User: A tryptophan sits in a loop at the very end of my target, a rhodanese-like domain-containing protein from Rhodococcus. What does a nanobody meet there?

Target: MVELNSGSSVAPEVAHQVVSDGGMLIDVRRVATREEAGVINGAISVLKPDVTIRFGSGGDLEHAARDRPIVVFCTSEGGSGPVVEQLAAMGFTPVVHVSGGYPAWRGAGLDPLPESATGSWS

Starting nanobody: QVQLVESGGGLVQAGGSLRLSCAASGSLSSFSRMGWYRQAPGKERELVAAIYIRAGIVYYADSVKGRFTISRDNAKNTVYLQMNSLKPEDTAVYYCAARDRRSGEKYWGQGTQVTVSS

Expert: The site includes that tryptophan, Trp121, the acidic Asp21 and Asp67, and the target's N-terminal stretch. All structures and binding effects here are computed, not measured. Numbering is sequential along each chain, and every mutation is in the nanobody.

User: Is p.Arg54Leu + p.Ile57Leu predicted to bind more strongly than the start?

Expert: No, it appears weaker. In CDR2, position 54 keeps its backbone hydrogen bond to target Asp21, while Leu57 trades target Gln17 for Val14. Binder Arg33 also leaves target Trp121. Neither mutation can be blamed alone.

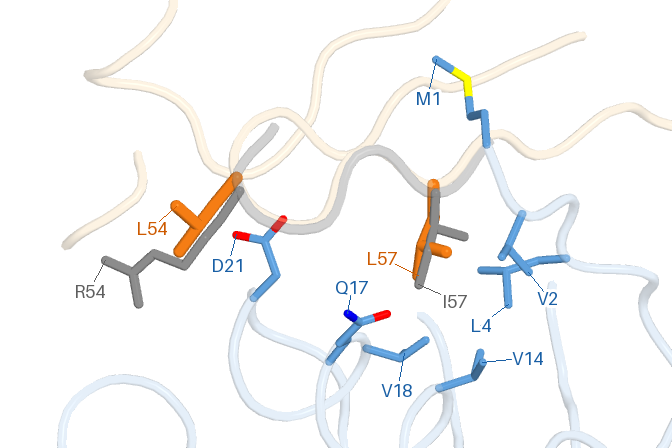
Mutations p.Arg54Leu + p.Ile57Leu near target Val14, Gln17 and Asp21, with old side chains gray, new ones orange and target residues blue. These views use one predicted model apiece and draw its polar contacts as dashes; a bond that most other predictions lack is treated as absent in the text.

User: Does p.Ser32Phe weaken the interaction?

Expert: Yes, it is predicted to. In CDR1, Phe32 adds packing on target Gly22, Pro69 and Trp121 but cannot make serine's hydrogen bond to the Asp21 backbone. Binder Arg33 loses Trp121, so the ring may be displacing its neighbour.

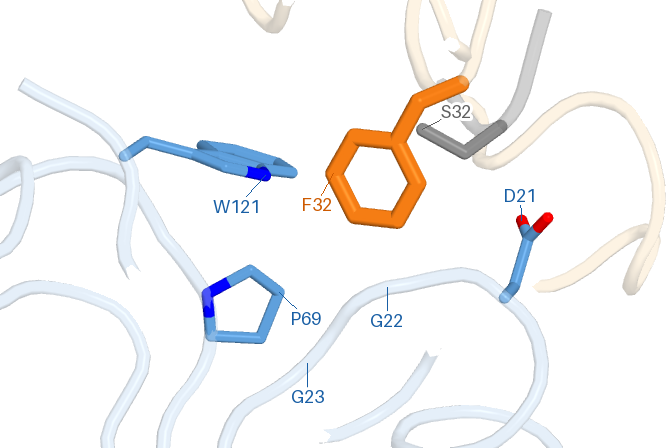
Mutation p.Ser32Phe with target Asp21, Gly22, Pro69 and Trp121.

User: Quick sanity check on p.Tyr59Gln + p.Arg99Gln: gain, loss, or wash?

Expert: A predicted loss. CDR2's position 59 gives up its hydrogen bond to target Thr93, and CDR3's position 99 its salt bridge to Asp67. Both keep their packing, so either missing polar contact could be responsible.

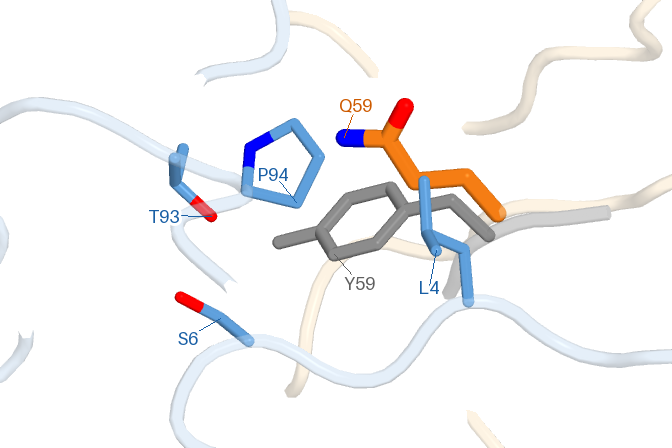
Mutation p.Tyr59Gln with target Thr93 and Pro94.

User: Is p.Gly104Arg predicted to bind more strongly?

Expert: No, it appears weaker. This CDR3 glycine only grazes target Ser120 and Trp121, and arginine merely brushes Ser116. The contacts explain little, though the loop may need glycine's flexibility or small size.

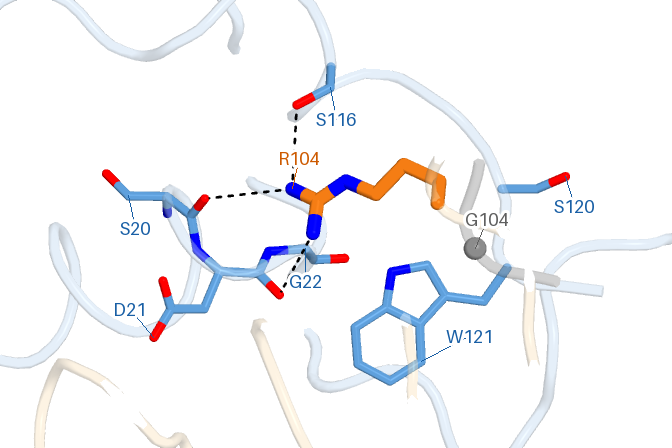
Mutation p.Gly104Arg with target Ser116, Ser120 and Trp121.

User: Does p.Ile57His weaken the interaction?

Expert: Yes, sharply, in the prediction. Ile57 rests on target Val2 and Gln17, whereas the histidine variant yields no reliable binding pose. A polar ring probably suits this largely hydrophobic patch poorly.

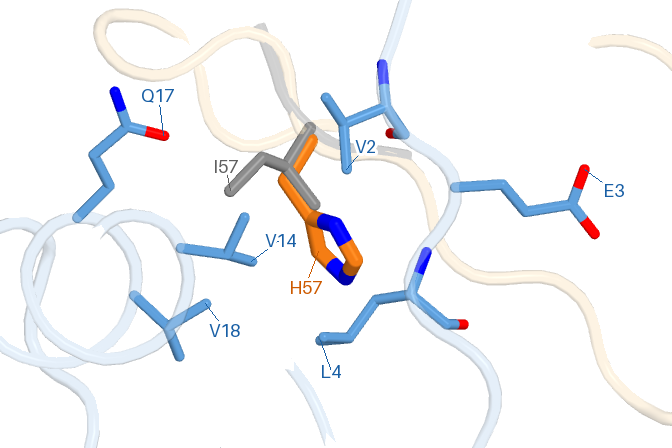
Mutation p.Ile57His, overlaid on the earlier design's pose, with target Val2, Val14, Gln17 and Val18.

User: And p.Ala55Ser + p.Lys106Arg: gain, loss, or wash?

Expert: A predicted gain, making this the current lead. In CDR2, Ser55 still lies against target Gln17, and its hydroxyl can now hydrogen-bond to Asp21. In CDR3, Arg106 preserves lysine's salt bridge to target Asp67. Both suit an acidic partner, but their contributions cannot be separated.

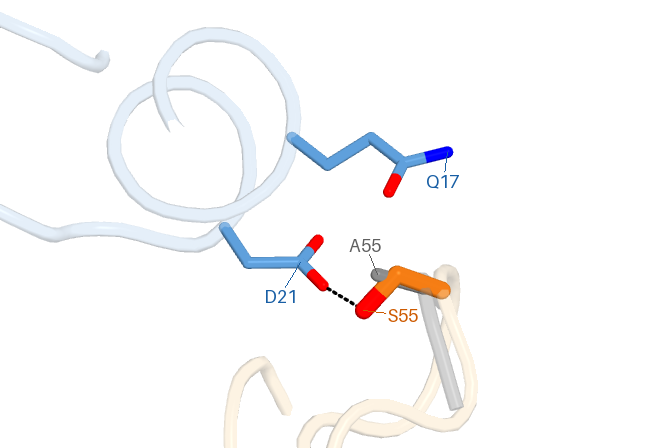
Mutation p.Ala55Ser with target Gln17 and Asp21.

User: Is p.Ile53Phe + p.Ser103Ile predicted to bind more strongly than that lead?

Expert: No, it appears weaker. Position 53 in CDR2 still only skims target Asp21, and position 103 in CDR3 skims Ser120 and now Trp121. The added hydrophobic bulk finds no real packing, but the contacts leave the decline unexplained.

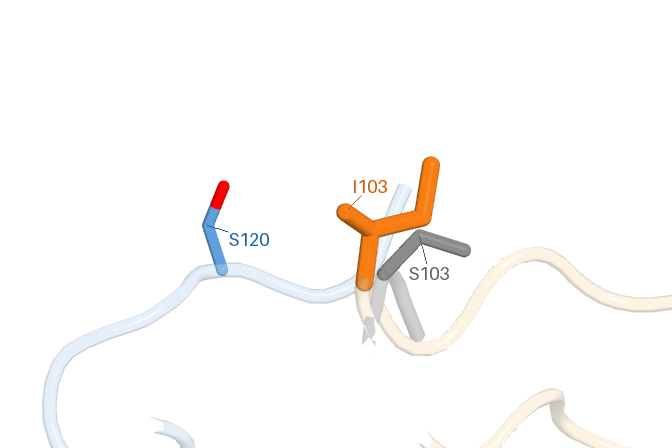
Mutation p.Ser103Ile with target Ser120.

User: Does p.Val58Thr weaken the interaction?

Expert: No, the modelled interaction is essentially unaffected, and the lead stays. CDR2's Thr58 loses valine's packing on target Met1 and Glu3 but keeps the backbone-to-backbone hydrogen bonds with Val2 and Leu4. That pairing probably matters more than the side chain.

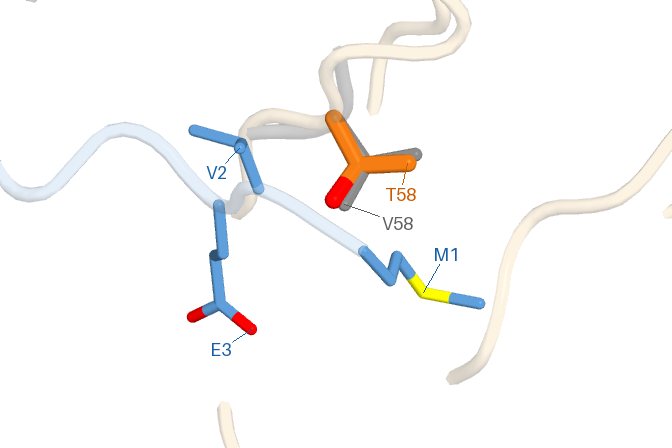
Mutation p.Val58Thr with target Met1, Val2 and Glu3.

User: Quick check on p.Arg33Tyr: gain, loss, or wash?

Expert: A large predicted gain, and it becomes the current lead, keeping Ser55 and Arg106. CDR1's Arg33 bonded to target Asp67 through both charge and backbone, and touched Trp121. Tyrosine surrenders those bonds and lies against target Gly22, Pro69 and Trp121, surfaces that plausibly suit a broad ring. Binder Ser32, Tyr37 and Tyr52 also gain packing, while Arg106 still pairs with Asp67.

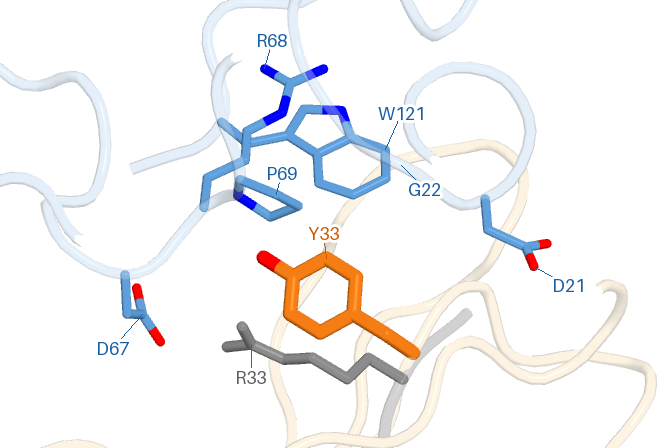
Mutation p.Arg33Tyr with target Gly22, Asp67, Pro69 and Trp121.

User: Is p.Gly104Tyr predicted to bind more strongly?

Expert: No, it appears much weaker. Where glycine grazed target Trp121, tyrosine reaches Arg68. However, binder Ser32 loses target Asp21 and Trp121, and binder Tyr33 loses Gly22, suggesting that the ring crowds CDR1.

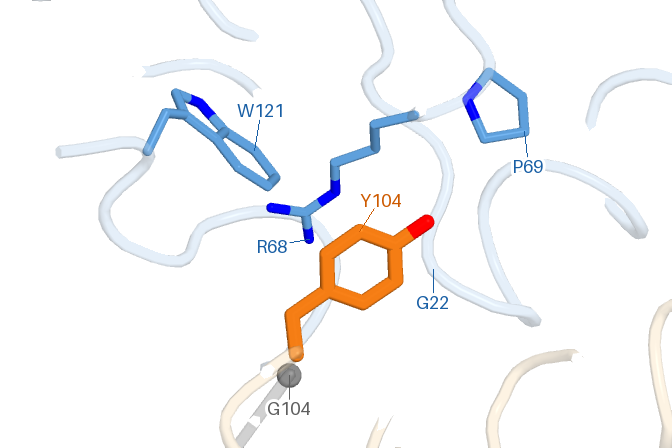
Mutation p.Gly104Tyr with target Gly22, Arg68 and Trp121.

User: Does p.Ile57Leu + p.Arg101Tyr weaken the interaction?

Expert: Yes, it is expected to. Leu57 extends its packing to target Val14 and Val18. CDR3's Tyr101 keeps arginine's hydrogen bond to the target Ser20 backbone but loses the salt bridge to Asp21, and CDR1 packing thins. The missing charge is a plausible cause, though not isolated.

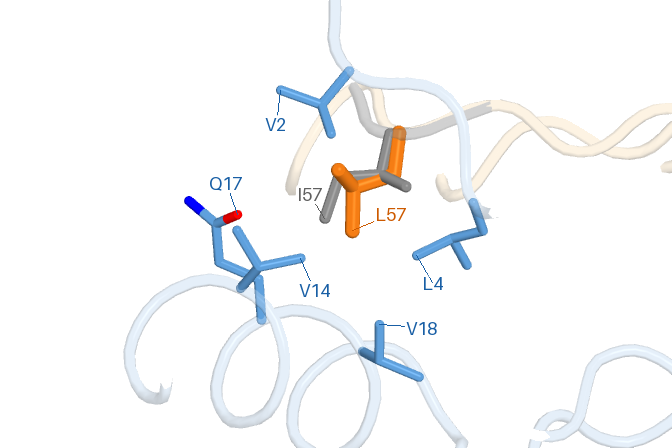
Mutation p.Ile57Leu with target Val2, Val14, Gln17 and Val18.

User: What about p.Arg101Lys + p.Arg102Leu: gain, loss, or wash?

Expert: A predicted loss. Lys101 stays positive yet loses both target Ser20 and Asp21, so arginine's reach and forked tip may matter. Position 102 is peripheral before and after, near target Ser116, but could share the blame.

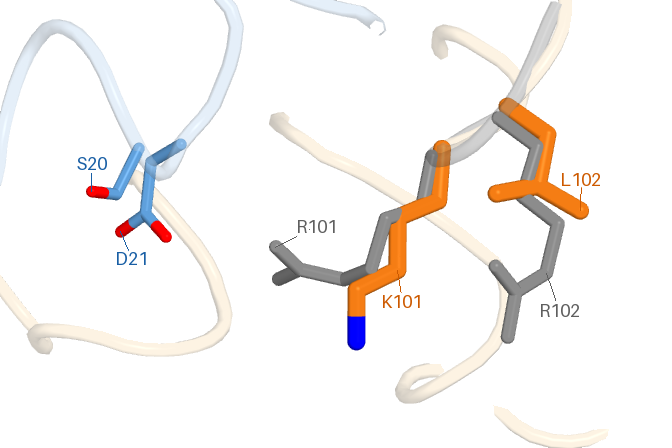
Mutations p.Arg101Lys + p.Arg102Leu with target Ser20 and Asp21.

User: Is p.Tyr33Leu + p.Tyr59Thr predicted to bind more strongly?

Expert: No, it appears far weaker. Leu33 holds target Trp121 but misses Gly22 and Pro69. Thr59 finds a hydrogen bond to the target Leu4 backbone, at the cost of tyrosine's packing on Leu4 and Pro94 and its bond to Thr93. Either smaller side chain may cover too little surface.

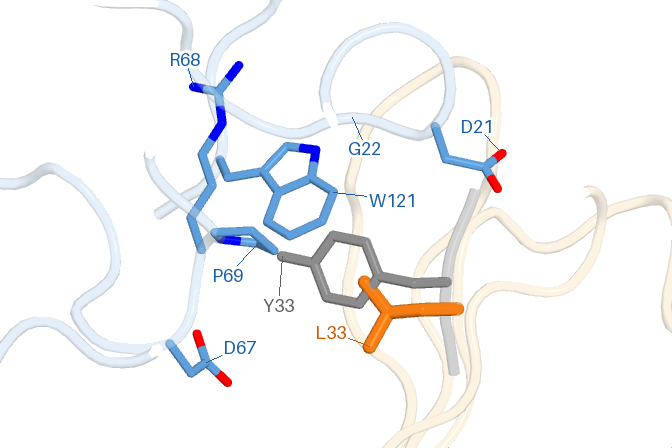
Mutation p.Tyr33Leu with target Gly22, Pro69 and Trp121.

User: Does p.Ser55Asn weaken the interaction?

Expert: Yes, the predicted weakening is large. Asn55 retains serine's contacts with target Gln17 and Asp21, so those don't explain it. Binder Arg101 loses its bond to the target Ser20 backbone, perhaps because the larger side chain shifts the fit.

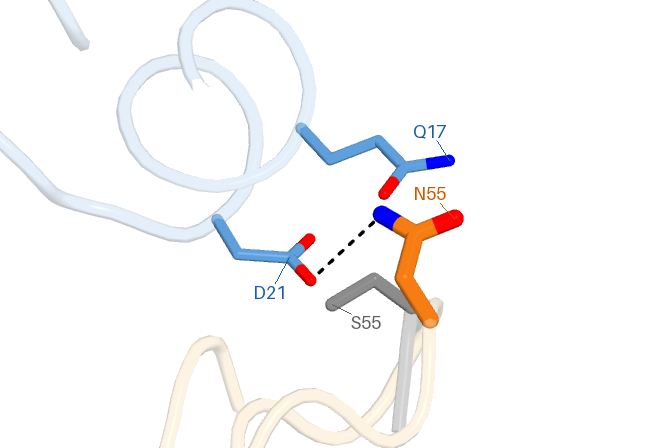
Mutation p.Ser55Asn with target Gln17 and Asp21.

User: And p.Ser55His: gain, loss, or wash?

Expert: A predicted loss. His55 keeps the hydrogen bonds to target Asp21 and adds packing there, but binder Ser32 and Arg54 lose Asp21, and Tyr52 loses target Leu4. A small residue seems to fit best, although size alone cannot explain why asparagine fares worse.

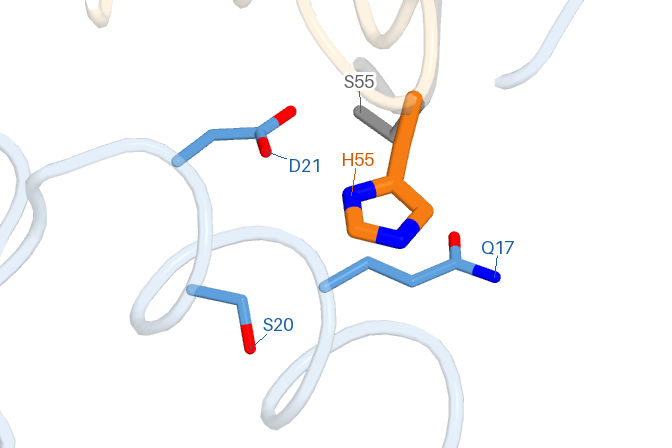
Mutation p.Ser55His with target Gln17, Ser20 and Asp21.

User: Is p.Tyr33Asp predicted to bind more strongly?

Expert: No, it appears much weaker. Aspartate makes no lasting contact where tyrosine covered target Gly22, Pro69 and Trp121, and binder Ser32 and Tyr52 lose packing too. It is probably too short, and nearby target Asp21 and Asp67 may repel it.

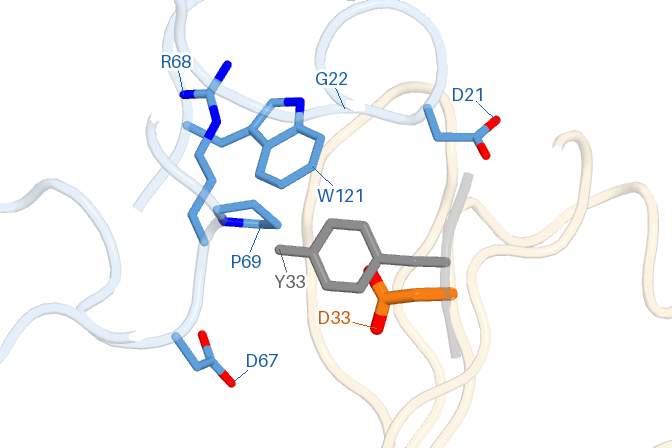
Mutation p.Tyr33Asp with target Asp21, Asp67, Pro69 and Trp121.

User: Does p.Arg106Ser weaken the interaction?

Expert: Yes, greatly, by prediction. Short, neutral serine loses the salt bridge to target Asp67 and finds no stable partner. Binder Tyr33 picks up Asp67 while losing Gly22, which apparently cannot replace the charge pair.

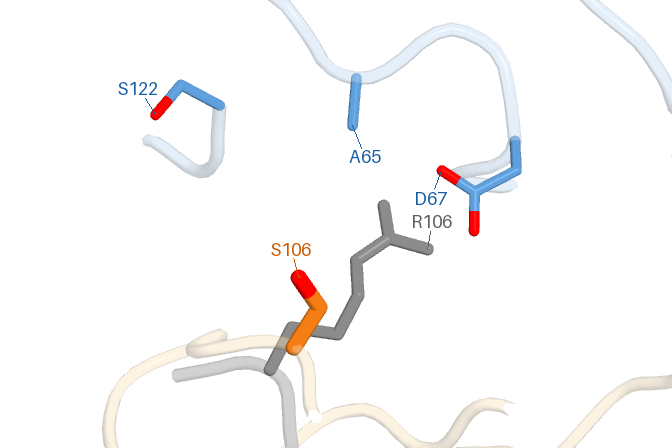
Mutation p.Arg106Ser with target Ala65, Asp67 and Ser122.

User: Sanity check on p.Gly104Trp: gain, loss, or wash?

Expert: A large predicted loss. Unlike glycine, tryptophan packs on target Gly22 and Arg68, but binder Tyr33 loses Gly22, and both Ser32 and Tyr33 lose target Trp121. As with arginine and tyrosine, the position seems to tolerate bulk poorly.

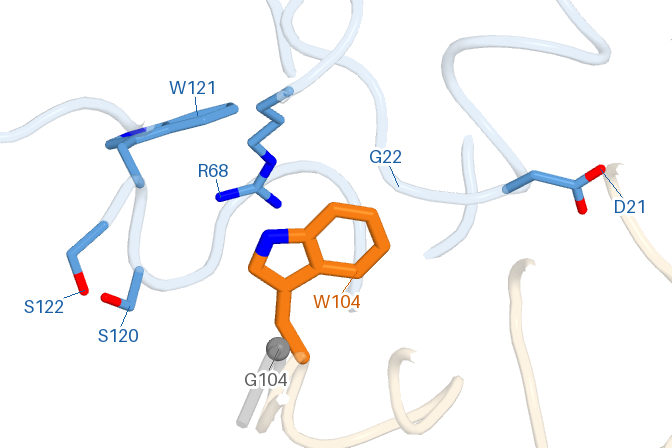
Mutation p.Gly104Trp with target Gly22, Arg68 and Trp121.

User: Is p.Tyr52Gln + p.Ser103Leu predicted to bind more strongly?

Expert: No, it appears far weaker. CDR2's Tyr52 spans target Leu4, Asp21 and Pro69. Glutamine hydrogen-bonds to the Val18 and Asp21 backbones but abandons Leu4 and Pro69. Position 103 still only grazes target Trp121, so the missing ring is the likelier cause, though untested alone.

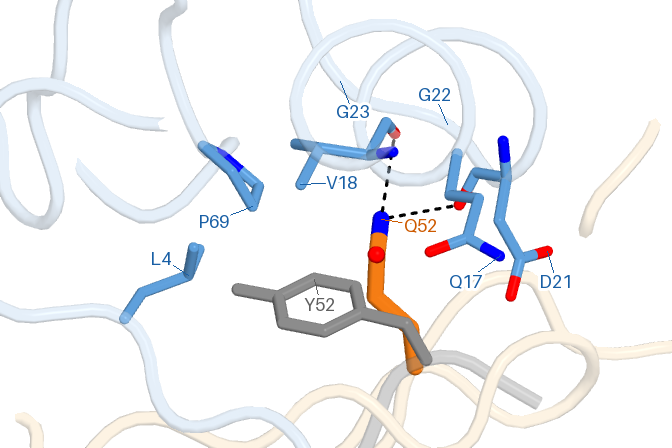
Mutation p.Tyr52Gln with target Leu4, Val18, Asp21 and Pro69.

User: Which design comes out best overall?

Expert: The one carrying p.Arg33Tyr + p.Ala55Ser + p.Lys106Arg. It is predicted to bind far better than the start, with a confidently modelled interface.

Final nanobody: QVQLVESGGGLVQAGGSLRLSCAASGSLSSFSYMGWYRQAPGKERELVAAIYIRSGIVYYADSVKGRFTISRDNAKNTVYLQMNSLKPEDTAVYYCAARDRRSGERYWGQGTQVTVSS

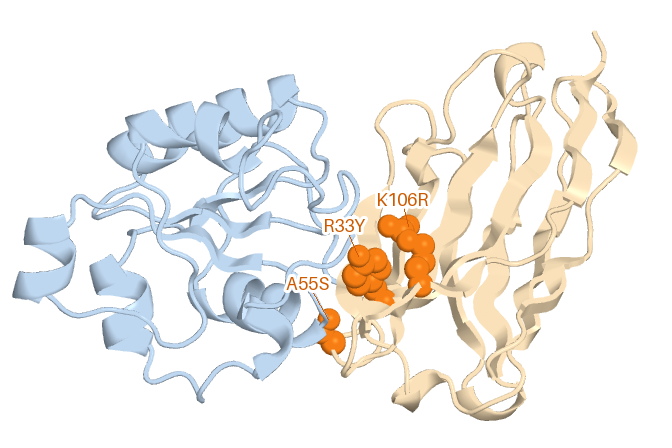
The final complex, with the target pale blue, the binder pale orange and side chains that differ from the start as orange spheres.

User: So what does this target want from a binder?

Expert: The predictions favor an aromatic ring at binder position 33, covering target Gly22, Pro69 and Trp121. Around target Asp21, they favor small serines at binder 32 and 55 and probably arginine at 101. Target Asp67 calls for a long, positive side chain at binder 106, accompanied by framework Tyr37.

Along the target's N-terminal stretch, they favor isoleucine at binder 57 and backbone pairing at 58, where valine and threonine both serve. Binder Tyr52 and Tyr59 look worth keeping, though they change only alongside other mutations.

They disfavor bulk in place of binder Gly104, larger residues at 32 and 55, histidine at 57 and aspartate at 33. Extra contacts tend not to help when neighbouring residues lose theirs.